# Tuning a helical minibinder against PaaC

A tryptophan at the very end of the target chain marks this binding site, which is otherwise built mostly from helices. The target is phenylacetate-CoA oxygenase subunit PaaC from Chloroflexota, and the design is a 70-residue minibinder. The structures here are all models, so read every effect on binding as a prediction rather than a measurement.

Target sequence: MNTAVEPVTNLTPVQKQALCELLLALADDEFVMGYANSEWTGIAPILEEDIAFSSLAQDEIGHSRVFYEMLATLEEQSADSIAYGREPSGFRNAQLVERGRGDWAYSVTRQFFYDTADFVRIESLQKSTYQPLAKAAAGIIREEKYHLLHANTWLQRLAEGNAEAQQRQHTAFDALWPDALGLFEPTSGATELLATGILPEPFEALQNRWITRIEEPLRRLSLPFPFIDASERWDTHITPIYGGRRGEHTQSFLDLYSVFTSVYQLDPEADW

Starting design: PPYGHMTEEEVRAVIARAERLRREIPEYRELFRAGELTFETTFEFSMAKYDYDRAIRQIRKYYFGIDLER

Modelled complex:
């Protein structure tokens, strides 16, 4: 076991590939979530929510840029080429973030799952032995505090709503739990990253910490919490929806893809 | 859809948003043609185009009953 906390300064080809897979997953999650959240512009139930989701989307796009720029230092491509120039199968986002907009309860529930899971992930990455990643995580974590407040606030508001709002919220949780667990699908080569400390701890440990942290608010609000405490882990009968970390995507992704590549694919001389 | 039939007040808001976007999109187009879009302004331009197209579809549906949304 390597006990040194030495920064990683020289990557083998296998380690570099695994790092790129991790960075793509982080970048693509934020990028796709940012575009998905921006779909609420002008149609959210109240103006304050419209502004909040637009602000979240801008933060998510900014976070994705940080990771794409980091990828660009490892690849012979620009951040824009990486983000906008890939075929759908080259994307590594979890399927949670590419799902269609749904109703308001669905989007609020998705945002809660994403923000709480992402906070746990970013918090852990501050300890990465790959210094650019640790630095990026330290910068991003400060914004995530406000995203958590927003997410918890809206979770509470829906739980305190009328019977229809409460039922829609329960339906959203039941529908989204498999996707939420998919946020912790291991990226390709994760074992290589654990060995170097680039990934400070396995995705399974991050998932267990995440579930532990969201237990209290979900139980307090009588929201679906389909886990049984098995001492140092959580047991469930829910099968996670994986595939996004391997480039498997849905029709909803293709719809978003057409939006976020629309400018990149423009002929500058065309009249549109 | 998450929202039902629009009220007159709601469609006026959609028209106002469409008019704002119609003024903003040429500014993004100038940046694009000059090669000056940043990562963030590329996102903003992509969403402005999408939002404008959606607003026009909503206006058409309200006044003419044409549903082009998929």
């Amino acid at each position: 076991m390597n006990t040194a906390v030495e920064p990683v300064t020289n990557l083998t080809p296998v380690q570099k590939q695994a790092l790129c897979e991790l960075l793509l997953a982080l970048a693509d999650d934020e990028f796709v979530m940012g575009y998905a959240n921006s779909e609420w512009t002008g149609i959210a139930p109240i103006l304050e929510e419209d502004i909040a989701f637009s602000s979240l989307a801008q933060d998510e796009i900014g976070h994705s840029r940080v990771f794409y720029e980091m990828l660009a230092t490892l690849e012979e491509q620009s951040a824009d080429s990486i983000a906008y120039g890939r075929e759908p199968s080259g994307f590594r986002n979890a399927q949670l973030v590419e799902r269609g907009r749904g109703d308001w309860a669905y989007s609020v529930t998705r945002q809660f799952f994403y923000d709480t899971a992402d906070f746990v992930r970013i918090e852990s990455l501050q300890k990465s032995t790959y210094q650019p990643l640790a630095k990026a995580a330290a910068g991003i974590i400060r914004e995530e505090k406000y995203h958590l407040l927003h997410a918890n606030t809206w979770l509470q508001r829906l739980a305190e709503g009328n019977a229809e709002a409460q039922q829609r919220q329960h339906t959203a949780f039941d529908a989204l739990w498999p996707d939420a667990l998919g946020l912790f699908e291991p990226t390709s080569g994760a074992t290589e990253l654990l060995a170097t400390g680039i990934l400070p701890e396995p995705f399974e440990a991050l998932q267990n910490r995440w579930i532990t942290r969201i237990e209290e608010p979900l139980r307090r609000l009588s929201l679906p919490f389909p886990f049984i405490d098995a001492s140092e882990r959580w047991d469930t009968h829910i099968t996670p929806i994986y595939g996004g970390r391997r480039g498997e995507h849905t029709q909803s992704f293709l719809d978003l893809y057409s939006v976020f590549t629309s400018v990149y694919q423009l002929d500058p001389e065309a009249d549109w | 859809p998450p929202y039902g039939h629009m009220t007159e007040e709601e469609v006026r808001a959609v028209i106002a948003r469409a008019e704002r976007l119609r003024r903003e999109i040429p500014e993004y187009r100038e940046l694009f043609r000059a090669g000056e879009l940043t990562f963030e302004t590329t996102f903003e331009f992509s969403m402005a185009k999408y939002d404008y197209d959606r607003a026009i579809r909503q206006i058409r549906k309200y006044y003419f009953g044409i549903d082009l949304e998929r």

The binder's second helix supplies most of the starting interface, from F39 to R54, while its first helix adds R17, R29 and F32. Each variant is made from the baseline, the best design so far, and compared with it.

## 1. R29P

When R29P is introduced into the baseline, predicted binding declines sharply. R29, in the binder's first helix, lies against target W272, whereas the proline variant has no reliable placement. Proline lacks the backbone NH that a helix uses for hydrogen bonding, so a disturbed helix is the likely cause.

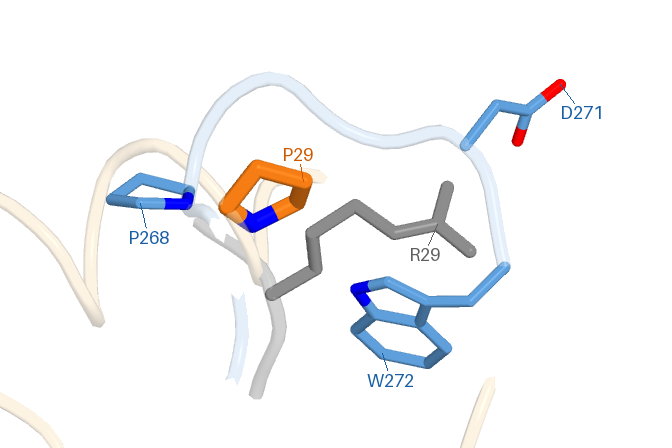
R29P laid onto the earlier pose near target P268, D271 and W272, with the old side chain gray, the new one orange and target residues blue. These views use one predicted model apiece and draw its polar contacts as dashes; the description keeps to bonds found in a majority of the models.

## 2. E40S and M47G

Against the baseline, E40S with M47G is predicted to be far weaker. In the second helix, E40 forms a salt bridge with target R65, and M47 rests on target Y35 and S38. With both shortened, no convincing complex emerges. Lost charge pairing, lost packing and glycine's flexibility could all contribute.

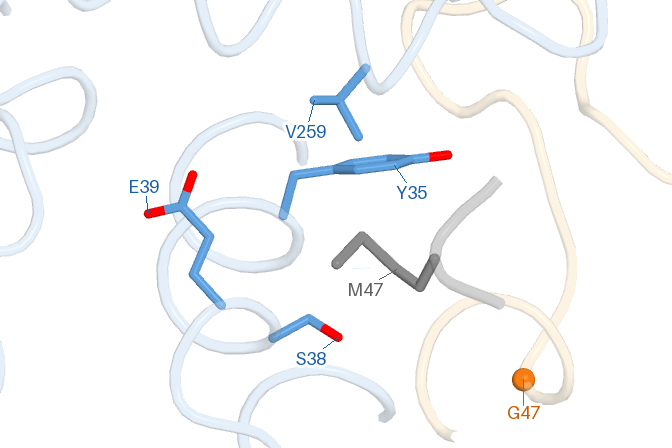
M47G laid onto the earlier pose, beside target Y35, S38, E39 and V259.

## 3. R33E

Our calculations indicate that R33E strongly disfavors complex formation. R33, in the first helix, has no persistent contact with the target, yet reversing its charge leaves the binder's position uncertain. The contacts do not explain this, though repulsion from nearby target E269 is possible.

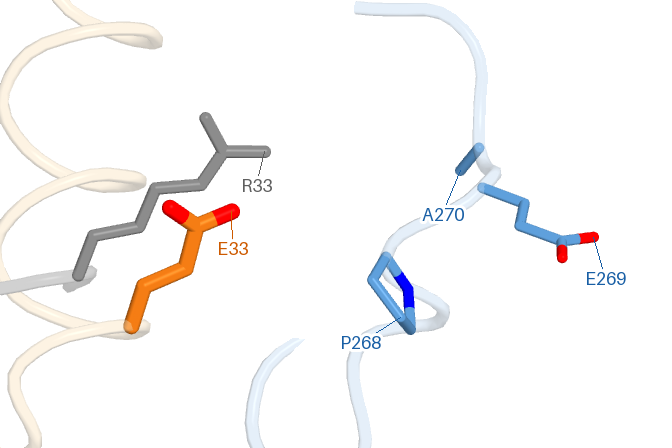
R33E near target P268, E269 and A270.

## 4. F43Q

For F43Q, the prediction is much weakened binding. F43 extends from the second helix onto target Y35, S38 and I61, and the glutamine variant cannot be placed with confidence. I suspect a flexible amide is a poor substitute for a flat, rigid ring on this surface.

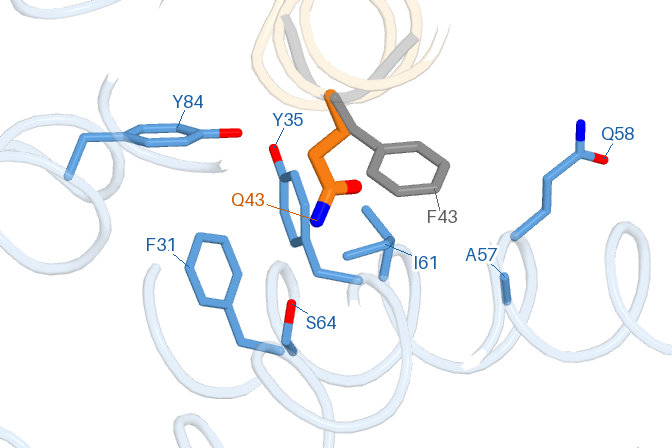
F43Q laid onto the earlier pose, among target residues including Y35, Q58 and I61.

## 5. I25W

With I25W in the baseline, modeled binding falls steeply. I25, in the first helix, makes no lasting target contact, and tryptophan yields no dependable bound arrangement. The bulky indole may upset the binder's own packing, but the contacts offer no explanation.

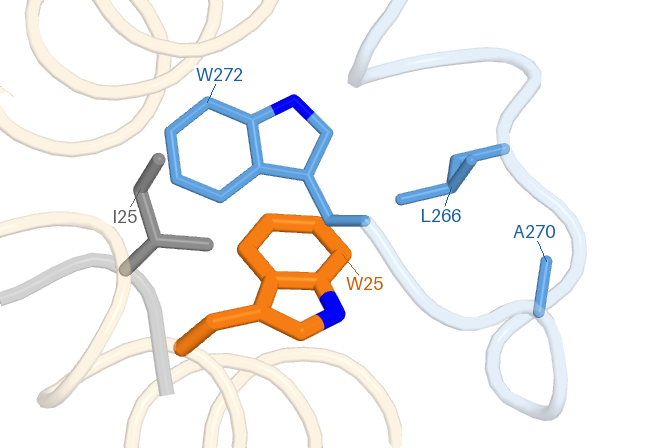
I25W near target L266, A270 and W272.

## 6. S46Y

Compared with the baseline, S46Y is far weaker in the prediction. The small S46 sits on the second helix against target Y35. With tyrosine the complex is no longer well defined, probably because there is too little room for a ring.

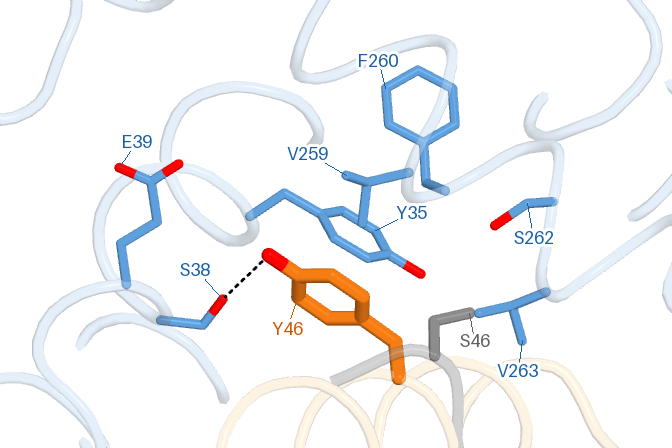
S46Y among target residues including Y35, V259, S262 and V263.

## 7. T42G

The calculations weigh heavily against T42G. T42, in the second helix, nestles against target Y84 and V263, while the glycine variant finds no clear seat. Glycine removes the side chain and tends to loosen helices, and either could account for the loss.

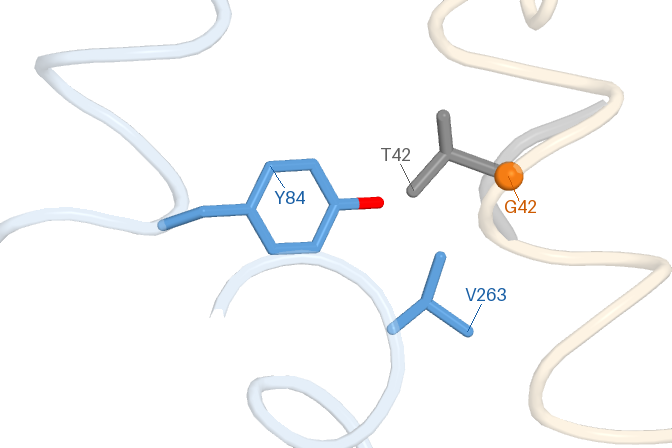
T42G beside target Y84 and V263.

## 8. I25Y

For I25Y, the computed verdict is far weaker binding. The isoleucine has no regular target partner, and tyrosine, like tryptophan, leaves the binding mode unresolved. This first-helix position seems intolerant of large aromatics. The starting design is still the baseline.

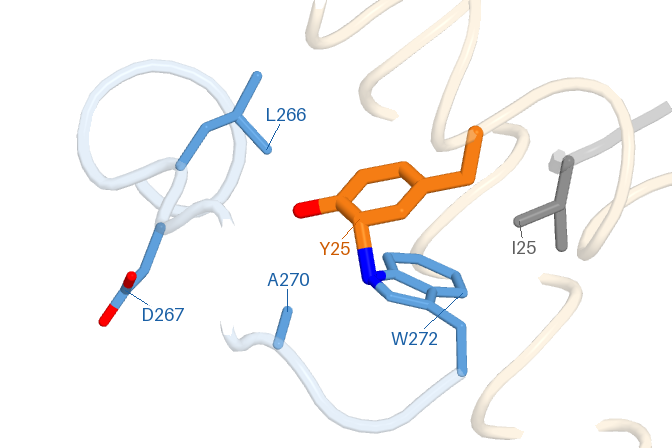
I25Y near target L266, D267, A270 and W272.

## 9. S46A

When S46A is introduced, predicted binding improves. Where serine leans on target Y35, alanine just brushes Y35, V259, S262 and V263, and binder F43 gains contact with target Q58. Alanine favors helices and has no hydroxyl to bury, which plausibly suits this tight, partly hydrophobic spot. S46A joins the baseline.

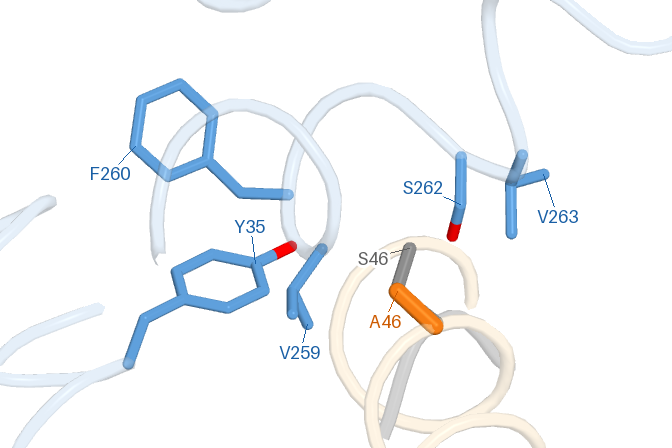
S46A among target Y35, V259, F260, S262 and V263.

## 10. Y50F

Set against the new baseline, Y50F is predicted to be about equivalent. Either ring on the second helix lies against target E39 and V259, so the hydroxyl appears dispensable. Binder K49 picks up packing against target V263 without an evident net benefit, and Y50 stays.

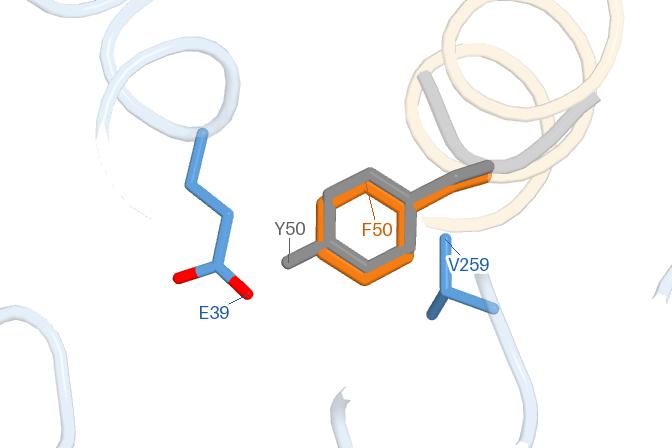
Y50F beside target E39 and V259.

## 11. D51H

Our calculations indicate that D51H favors complex formation. D51, in the second helix, only grazes target T41. Histidine hydrogen-bonds to the backbone of target S38 and packs against E39 and T41. These gains, perhaps helped by removing a negative charge near E39, apparently outweigh the losses: binder R54 gives up its hydrogen bonds to the backbone of target E39 and T41, and binder F43 leaves target Q58. D51H is carried forward.

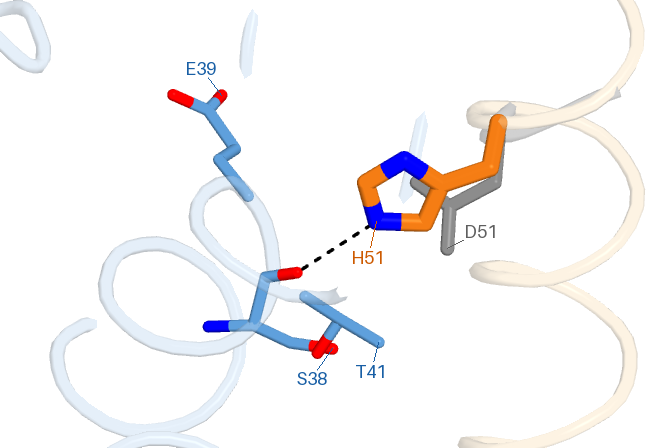
D51H beside target S38, E39 and T41.

## 12. Y3F and H51N

For Y3F with H51N, the prediction is weakened binding. In a binder loop, F3 reaches target I43, whereas Y3 has no steady partner. N51 loses histidine's hydrogen bond and merely skims target S38 and T41. Elsewhere, binder R17 gains a salt bridge with target D50, and binder M47 loses contact with target E39. Losing H51 is the likelier cause, though neither mutation is tested alone. Both are dropped.

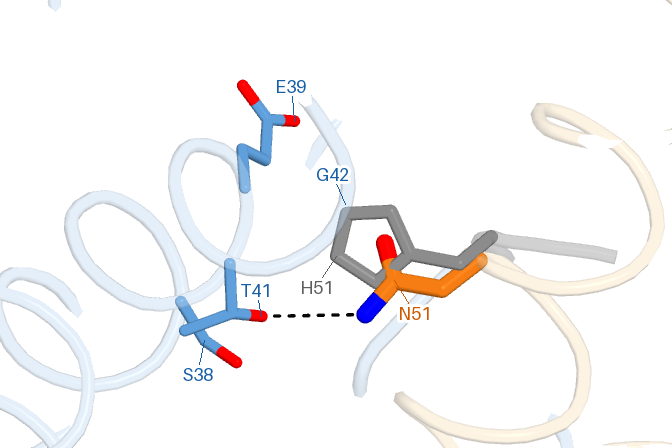
H51N near target S38, E39, T41 and G42.

## 13. F45M

Once F45M enters the baseline, computed binding declines. F45, on the second helix, covers target V263, L266 and W272; methionine keeps V263 and W272 but misses L266. A broad ring probably spans this hydrophobic patch better than a flexible chain, and F45 is retained.

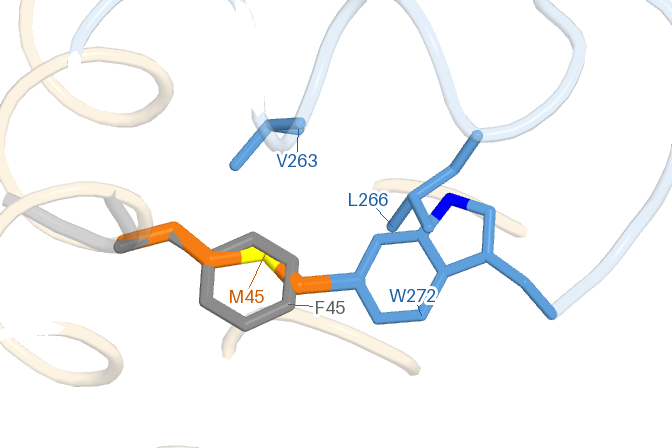
F45M beside target V263, L266 and W272.

## 14. H51T and R54I

Relative to the baseline, H51T with R54I is modeled as roughly equivalent. T51 trades histidine's hydrogen bond and packing for contact with target G42. Farther along the second helix, R54 sits near the like charge of target R101, while I54 meets target I43. Binder E9 and E10 also gain contact with target I46, and E10 with P45. New packing and reduced repulsion may offset the loss of histidine. Neither mutation is kept.

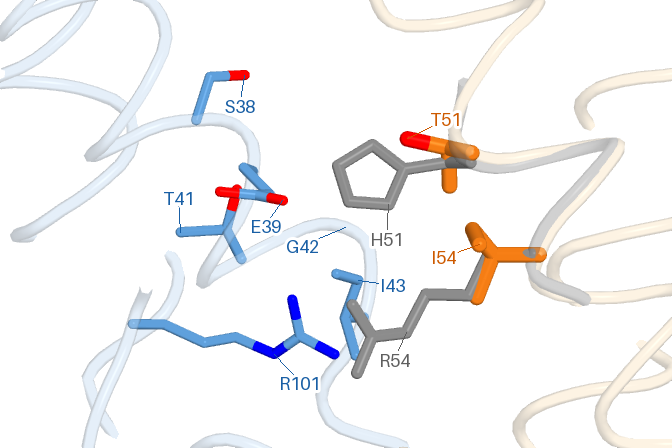
H51T and R54I with target S38, E39, T41, G42, I43 and R101.

## 15. R17M and K49N

The calculations find R17M with K49N about neutral toward complex formation. In the first helix, R17 hydrogen-bonds to the backbone of target G42, while methionine only glances off T41 and G42. In the second, K49 lightly touches target S262, V263 and L266, and asparagine just V263. Neither original side chain looks essential, and the baseline stands.

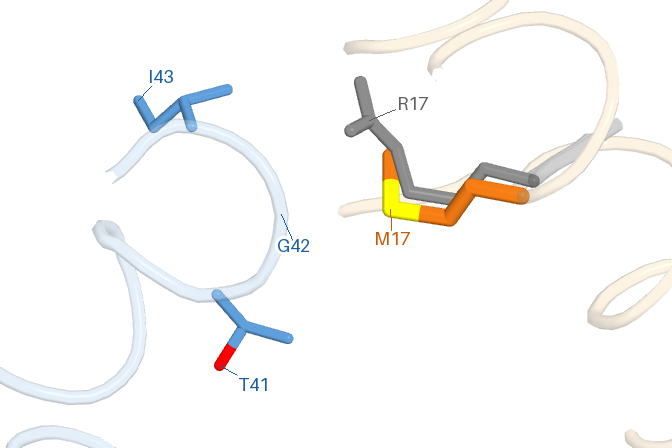
R17M near target T41, G42 and I43.

## 16. R29L and F43H

For R29L with F43H, the prediction is improved binding. L29 exchanges arginine's packing against target W272 for a faint contact with L266. H43 keeps phenylalanine's contacts with target Y35 and I61 and now hydrogen-bonds to S38. A ring with a polar edge plausibly suits that spot, but helix-friendly leucine may also contribute, so the credit cannot be divided. Both enter the baseline.

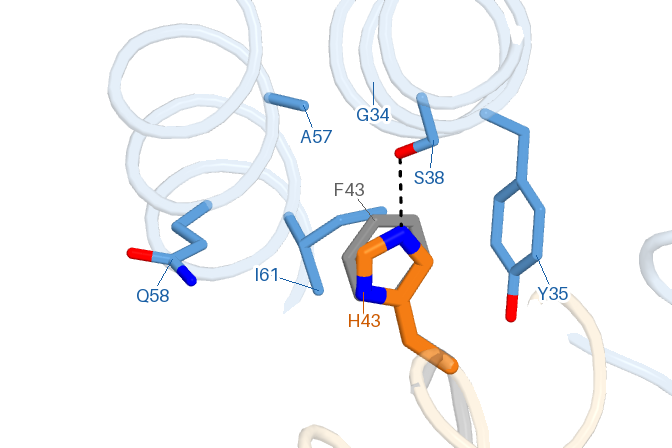
F43H among target residues including Y35, S38 and I61.

## 17. F39Q and A46D

When F39Q and A46D are introduced together, predicted binding drops drastically. On the second helix, F39 is surrounded by target F31, I61, R65, Y68, A83 and Y84, and A46 lies close to target Y35, V259, S262 and V263. The variant gives no trustworthy complex. Removing an aromatic anchor or burying a charge could each explain this, and neither mutation is kept.

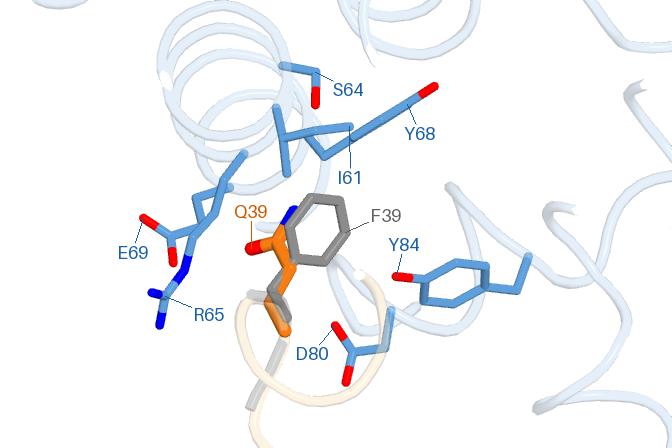
F39Q laid onto the earlier pose, among target residues including I61, R65, Y68 and Y84.

## The final design

The best design carries R29L, F43H, S46A and D51H, and is predicted to bind far better than the start, with a confidently modeled interface.

Final sequence: PPYGHMTEEEVRAVIARAERLRREIPEYLELFRAGELTFETTHEFAMAKYHYDRAIRQIRKYYFGIDLER

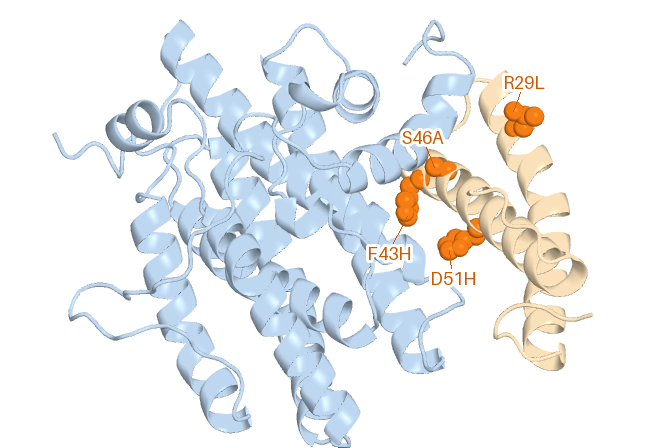
The final complex, with the target pale blue, the binder pale orange and side chains that differ from the start as orange spheres.

## What PaaC wants from a binder

The predictions favor a helix that presents rings around a small central residue. Binder F39 occupies the pocket around target Y68 and Y84, with T42 alongside and E40 paired with target R65, although F39 and E40 are mutated only in combinations. Binder F32 and F45 cover target V263 and L266, and phenylalanine does better than methionine at 45. Position 46 favors alanine, while 50 accepts tyrosine or phenylalanine.

Near target S38, the models favor rings that can also hydrogen-bond: histidine at binder position 51 and, together with L29, at 43. Binder positions 17, 49 and 54 seem more forgiving, judging from paired mutations.

On the binder, the predictions argue against proline or glycine in the helices, large aromatics at 25 or 46, glutamine at 43 and, less certainly, a charge at 46. They also disfavor glutamate at 33, so even a residue with no steady target contact may not be free to change.